The binder covers a largely helical surface of a Spo0E like sporulation regulatory protein. Leucines and other nonpolar side chains make up much of this patch, with polar and charged residues among them, and an adjoining loop presents an isoleucine and a tyrosine.

Target sequence: MSSLSIVNKTQEIYPSSLEKIEKKRKQLFHTAKTYGIYAPETLRCSRELDLLIVEFQEKCLSVQIDS

The starting binder, a nanobody (VHH) of 126 residues: QVQLQESGGGLVQAGGSLRLSCAASGGTSRIELMAWFRQAPGKAREFAAGIFVLTGYADYEDSVKGRFTISRDNAKNTMYLQMNSLKPEDTAVYYCAALINPGGYYGDPEKAFDYWGKGTQVTVSS

Folding the sequences together gives this model.
């Protein structure tokens, strides 16, 4: 099963995960432009995005193992 | 304990290019953000470019935007700064910096970034 196939299947099982990631990416871009890349607001946003990405990667691994 | 080592500095004519490298070693898995700062003689150290390690999101100080490109090879724990169309005002010591612990950040770059390299000199002659 290809990496794209795993991502698509994971999206079907966990439909909100990529939406949360995209919303947080937009927030990261906005905070970086407003406050600067190493401002507390931007760094907090970056850590939250990192957690969402890791969580999604773990879900993808779970789908891969079950398939 | 993170250790940062810059390389690639030197003397170049205006309009030329240089590529700086910053190799990171030690406890590098916790690095959130890496950045290049520069310090011209008699001036404060200033942000030039930064990159978030996991996402690859990068941003630049306005005076280098379009001329400098920051990148990172995560497998090698090495950050790069490609500097094109160099100008005499780019002459500075360039420092690599790494941020692990954003909870203690106060806006001052020396307090915001946890680890710093020793710097590499870039000199752009007219």
């Amino acid at each position: 099963m290809s990496s794209l196939s795993i991502v698509n299947k994971t999206q079907e099982i966990y439909p909100s995960s990529l939406e949360k990631i995209e919303k947080k990416r937009k927030q990261l871009f906005h905070t970086a432009k407003t406050y600067g890349i190493y401002a507390p607001e931007t760094l907090r946003c970056s850590r939250e995005l990192d957690l969402l990405i890791v969580e999604f990667q773990e879900k993808c691994l779970s789908v891969q193992i079950d398939s | 304990q993170v250790q940062l080592q810059e390389s690639g500095g030197g003397l170049v004519q205006a309009g030329g290019s240089l590529r700086l490298s910053c190799a990171a070693s030690g406890g590098t898995s916790r690095i959130e953000l890496m950045a290049w700062f520069r310090q011209a003689p008699g001036k404060a150290r200033e942000f030039a470019a930064g990159i978030f390690v996991l996402t690859g999101y990068a941003d630049y100080e306005d005076s280098v935007k379009g001329r400098f490109t920051i990148s990172r090879d995560n497998a090698k724990n090495t950050m790069y700064l490609q500097m094109n169309s160099l100008k005499p005002e780019d002459t500075a010591v360039y420092y690599c910096a790494a941020l692990i612990n954003p909870g203690g950040y106060y806006g001052d770059p020396e307090k915001a970034f946890d680890y710093w390299g020793k710097g590499t000199q870039v000199t752009v002659s007219s």

Numbering runs sequentially along each chain and follows no antibody scheme. All structures, and whether each change helps or harms binding, are computed predictions that no measurement has confirmed.

At the start, binder L33 and F47 lie against target loop residues I37 and Y38, and binder F37, A112 and F113 also meet Y38. In CDR2, F52 reaches across target L28, I37, T42, L43 and S46. Each step modifies the best design so far, called the reference, and is compared with it.

## Step 1: T55L

What does T55L do in CDR2? It is predicted to be severely damaging. Binder T55 rests on target L49, but with leucine there, no reliable binding arrangement emerges. Leucine is larger and has no hydroxyl, so the site may lack room for it despite the nonpolar neighbour. The starting design remains the reference.

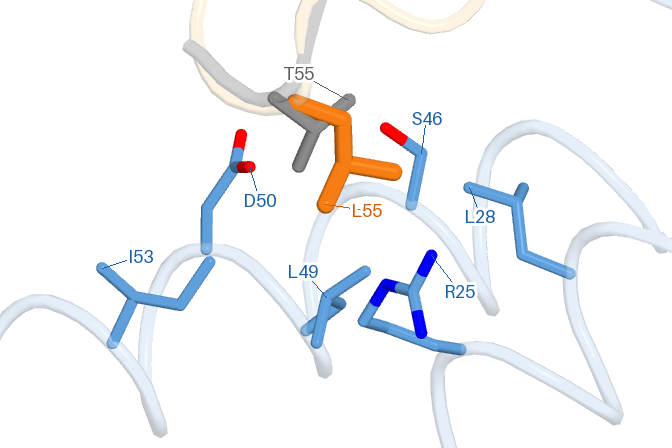
T55L is laid onto the earlier design's pose near target R25, L28, L49 and I53, with the old side chain gray, the new one orange and target residues blue. Dashes in these pictures mark polar contacts in a single prediction; a bond that most other predictions lack is treated as absent in the text.

## Step 2: E32Y + Y105V

How does the binder fare with E32Y + Y105V, in CDR1 and CDR3? The pair is predicted to be strongly deleterious and is dropped. Binder E32 hydrogen bonds to target S46 while lying near the like charge of D50, and binder Y105 only grazes target Y38, A39 and P40. The variant cannot be placed on the target with confidence, and neither change can be blamed alone.

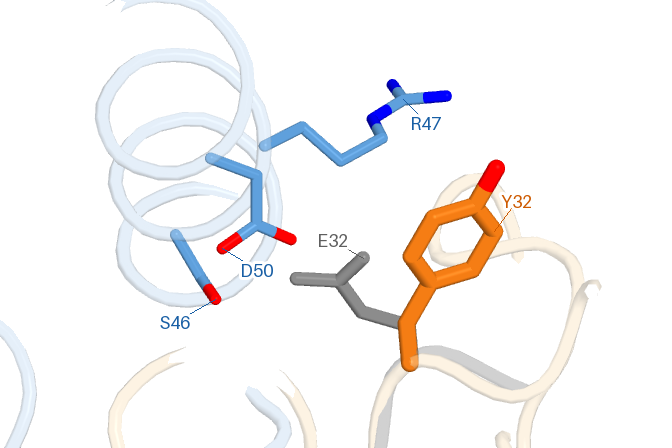
E32Y is overlaid on the earlier design's pose beside target S46, R47 and D50.

## Step 3: Y105G

What if Y105G removes that CDR3 side chain entirely? This is predicted to be beneficial. Glycine has no lasting contact with the target, but the tyrosine's hold on Y38, A39 and P40 is marginal anyway. Elsewhere, binder E32 now nestles against target S46. Glycine's flexible backbone may let CDR3 settle more comfortably, though the contacts do not establish this. Y105G is carried forward.

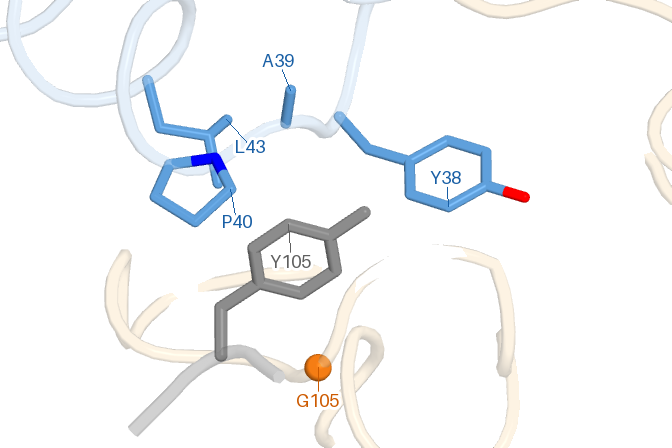
Y105G is shown with target Y38, A39, P40 and L43.

## Step 4: T55I

Does T55I suit CDR2? The change is predicted to be damaging, so threonine stays. Isoleucine keeps the contact with target L49 and also reaches L28, while binder Y57 loses its contacts with target L28 and I37. The larger side chain seems to displace its neighbour, a reminder that a new contact can cost existing ones.

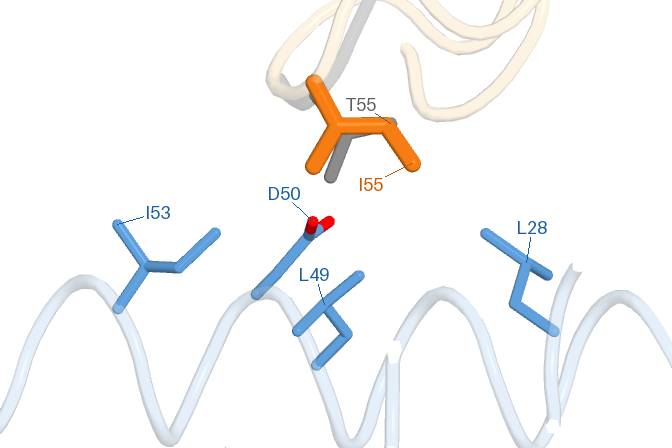
T55I appears among target L28, L49, D50 and I53.

## Step 5: T55S

How does T55S compare at the same position? Serine is predicted to be advantageous and joins the reference. It keeps a hydroxyl, sheds a methyl group and still touches target L49. Meanwhile, binder E32 loses its hydrogen bond and packing with target S46, but also escapes the nearby negative charge of D50. Taken with leucine and isoleucine, this suggests that position 55 prefers a small side chain, and reduced repulsion may contribute.

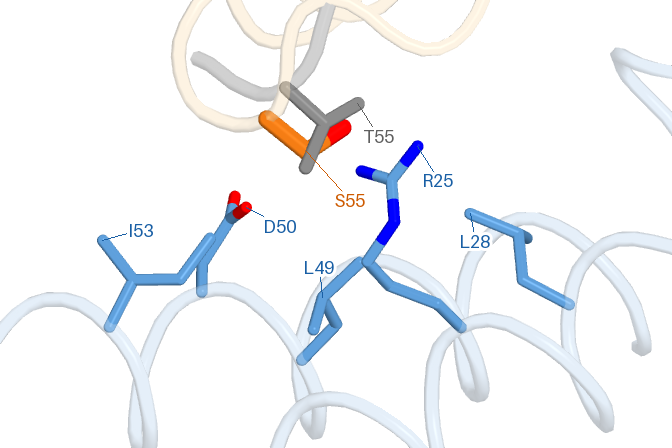
T55S is shown with target R25, L28, L49, D50 and I53.

## Step 6: S55A + F113Y

What follows from S55A + F113Y, which takes a hydroxyl from CDR2 and adds one to CDR3? The combination is predicted to be highly damaging and is not kept. In the reference, binder S55 meets target L49 and binder F113 lies against target Y38. The variant yields no dependable model of the complex. Either losing serine's polar group or crowding a new one against Y38 could be responsible.

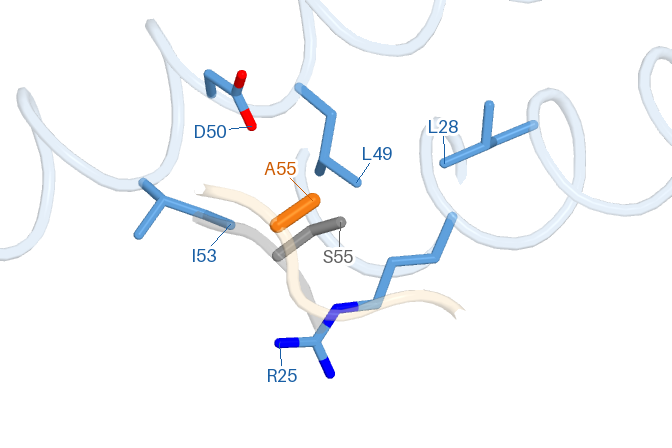
S55A is drawn beside target R25, L28, L49, D50 and I53.

## Step 7: G50I + D59L

What happens when G50I + D59L makes CDR2 more hydrophobic? The result is predicted to be severely deleterious, and the reference stands. Both original residues face target I37, which binder G50 brushes and D59 presses against. The variant's position on the target is uncertain. Isoleucine may not fit where glycine sits, or the aspartate's charge may matter, but this step cannot separate the two.

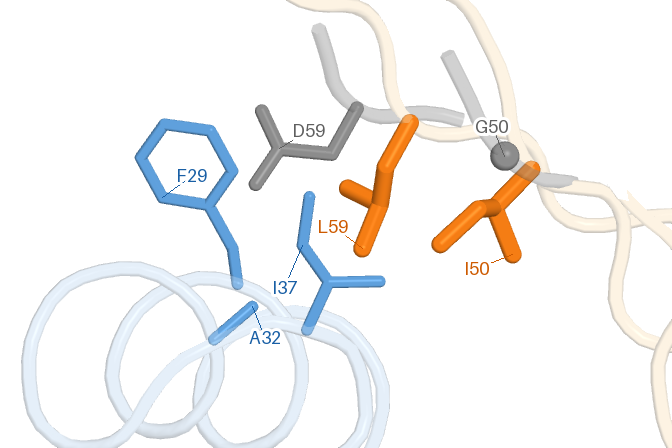
G50I and D59L are shown with target F29, A32 and I37.

## Step 8: G104K

Does adding a positive charge to CDR3 with G104K matter? It is predicted to be neutral. Neither glycine nor lysine makes a persistent contact with the target, so the new side chain probably points into solvent. The reference keeps G104.

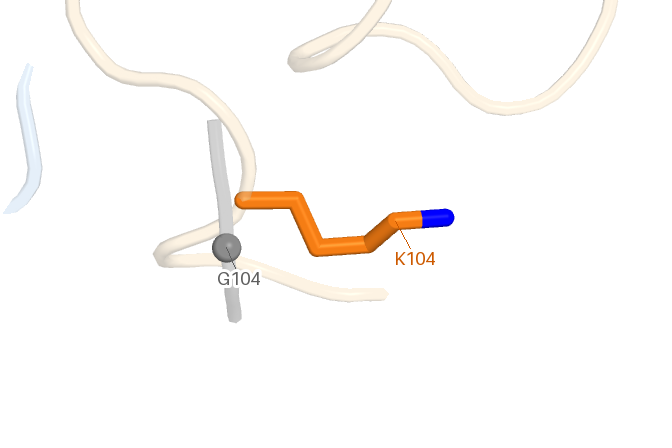
G104K is shown with no target residue close enough to be drawn.

## Step 9: L54V + Y106E

What is the effect of L54V + Y106E, in CDR2 and CDR3? Together they are predicted to be tolerated, with no clear gain, and are not adopted. Binder L54 touches target D50 and I53, whereas the shorter valine reaches only D50. Binder Y106 rests on target P40, which glutamate merely skims. The contacts thin out without an evident cost, suggesting some latitude at both positions.

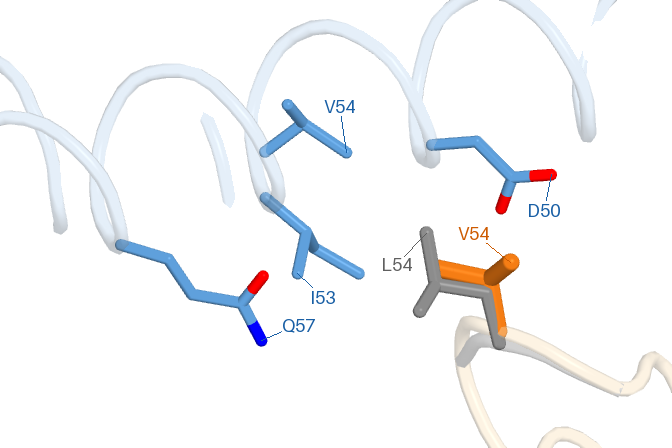
Binder change L54V appears with target D50, I53, V54 and Q57.

## Step 10: F113W

How does CDR3 take the larger aromatic ring of F113W? Tryptophan is predicted to be strongly damaging. The phenylalanine sits against target Y38, and its replacement leaves no trustworthy bound arrangement. Several binder residues gather around that tyrosine, so there may be too little room for a double ring. F113 stays.

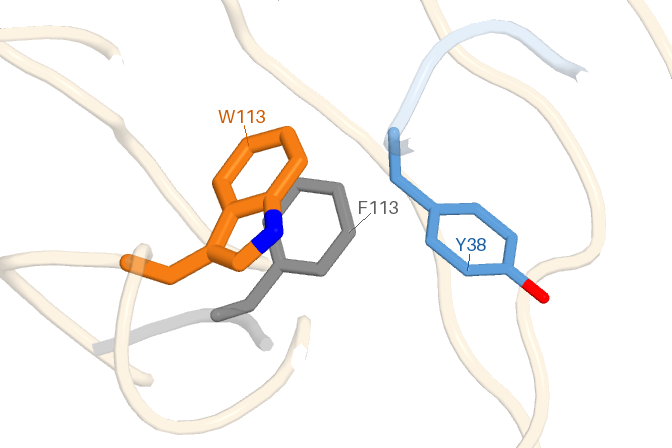
F113W is shown next to target Y38.

## Step 11: F113I

And what about the smaller, branched side chain of F113I? This too is predicted to be highly deleterious and is discarded. The reference's contact with target Y38 gives way to a complex that cannot be modelled reliably. Since isoleucine and tryptophan both fail, hydrophobicity alone seems insufficient, and the site probably needs the size and flat shape of phenylalanine.

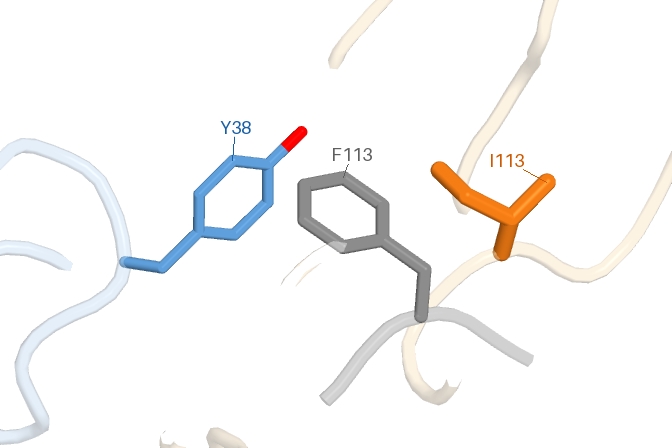
F113I is shown next to target Y38.

## Step 12: E32A + G50S

Where does E32A + G50S, in CDR1 and CDR2, lead? The pair is predicted to be severely damaging, leaving the reference as it is. In that reference, binder E32 now lies against target R47 and forms a salt bridge with it, while binder G50 lightly touches target I37. No convincing complex emerges for the variant. Alanine cannot make the bridge and serine adds bulk near I37, but their separate effects are unknown.

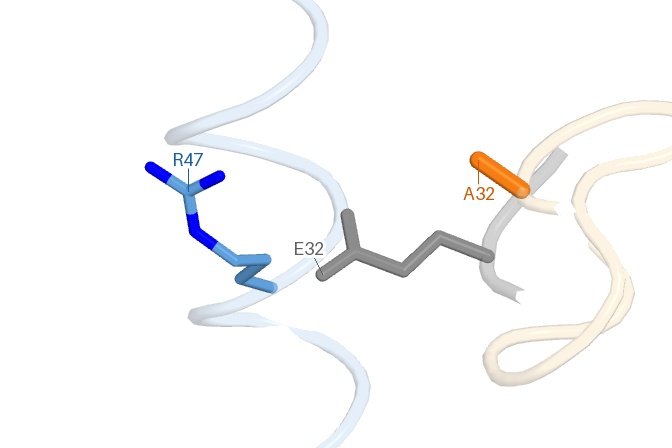
E32A is drawn with target R47.

## Step 13: E32W + P102D

What if E32W + P102D moves a negative charge from CDR1 to CDR3? The exchange is predicted to be neutral and is not carried forward. Tryptophan gives up the salt bridge to target R47 and spreads over L43, S46 and R47. Binder D102 takes over the bridge, at the cost of proline's packing against L43 and R47.

Binder G105 also gains a hydrogen bond from backbone to backbone with target Y38, and binder Y106 touches and hydrogen bonds to target E41. These additions bring no net advantage, perhaps because polar groups must shed water to pair up and the loop loses proline's rigidity.

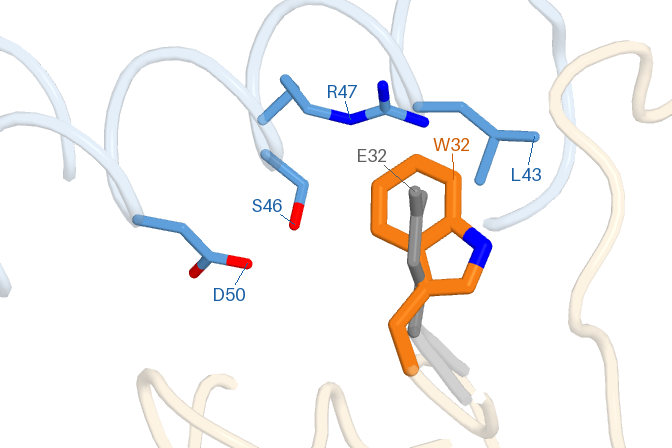
E32W appears with target L43, S46, R47 and D50.

## Step 14: E32K + Y57F

How does E32K + Y57F fare, reversing a charge in CDR1 and removing a hydroxyl in CDR2? The pair is predicted to be beneficial, and both changes enter the reference. The salt bridge to target R47 disappears, lysine finds no stable partner on the target, and binder P102 also loses touch with R47. Binder F57 keeps the tyrosine's contacts with target L28, F29 and A32, though not I37.

These losses do not explain the gain. Phenylalanine may suit the nonpolar patch better, but neither change is tested alone. The salt bridge at least appears dispensable, which casts some suspicion on G50S in step 12.

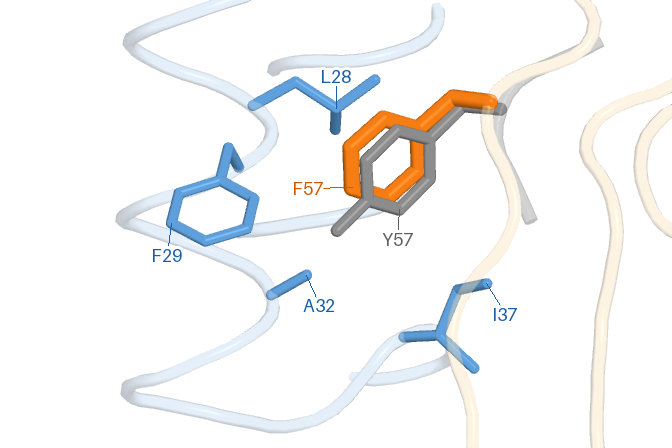
Y57F is shown with target L28, F29, A32 and I37.

## Step 15: Y106F

What does the same hydroxyl removal do in CDR3, as Y106F? It is predicted to be tolerated, with little difference either way. Both rings lie against target P40, so the hydroxyl seems to add little here. The reference retains Y106.

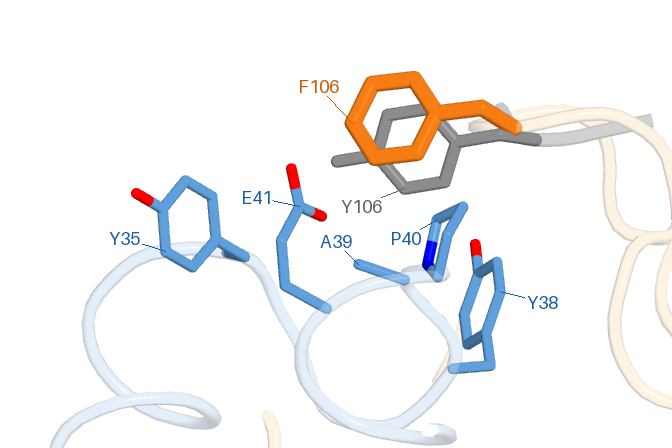
Y106F is drawn among target Y35, Y38, A39, P40 and E41.

## Step 16: L54G

What comes of removing a CDR2 side chain with L54G? The change is predicted to be deleterious, and leucine stays. Binder L54 leans on target D50 and I53, both of which glycine hardly reaches. Since valine is tolerated within the pair in step 9, the position seems to need some nonpolar bulk, though not necessarily leucine.

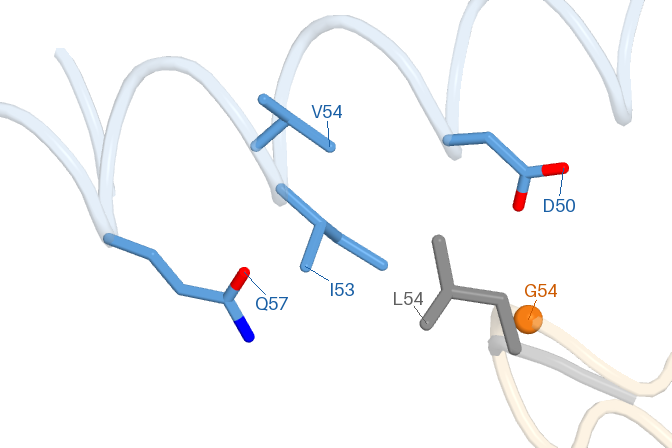
Binder change L54G appears with target D50, I53, V54 and Q57.

## The resulting design

The best design is the one from step 14, carrying E32K + T55S + Y57F + Y105G. Its predicted binding is far better than that of the start, and its interface is modelled with confidence.

Final sequence: QVQLQESGGGLVQAGGSLRLSCAASGGTSRIKLMAWFRQAPGKAREFAAGIFVLSGFADYEDSVKGRFTISRDNAKNTMYLQMNSLKPEDTAVYYCAALINPGGGYGDPEKAFDYWGKGTQVTVSS

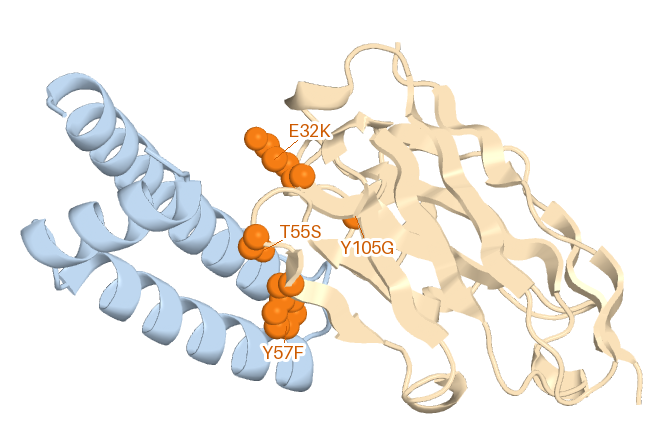
The whole final complex is shown with the target pale blue, the binder pale orange and the side chains that differ from the start as orange spheres.

## What this target wants from a binder

The predictions favor a mostly nonpolar, closely fitted interface. Binder L33, F37, F47, A112 and F113 surround target Y38, while binder L33, F47, F52 and D59 meet target I37. On the target's helices, binder F57 covers L28, F29 and A32, and binder F52, L99 and P102 share L43. Many of these positions are never varied, so their importance is inferred from modelled contacts.

Among the binder positions tested, the predictions favor phenylalanine at 113, some aliphatic bulk at 54 and glycine at 105. At 55 they favor the small serine, which in the final model touches target L49 and makes a backbone hydrogen bond to target R25. Binder K32 and F57 are supported only as a pair, and positions 104 and 106 appear permissive.

The changes to avoid are larger hydrophobic side chains at 55, replacements for F113 and loss of the side chain at 54. Binder G50 and D59 are best left alone, although that evidence comes only from paired changes. Overall, the predictions favor side chains that fit the available space over simply adding contacts or salt bridges.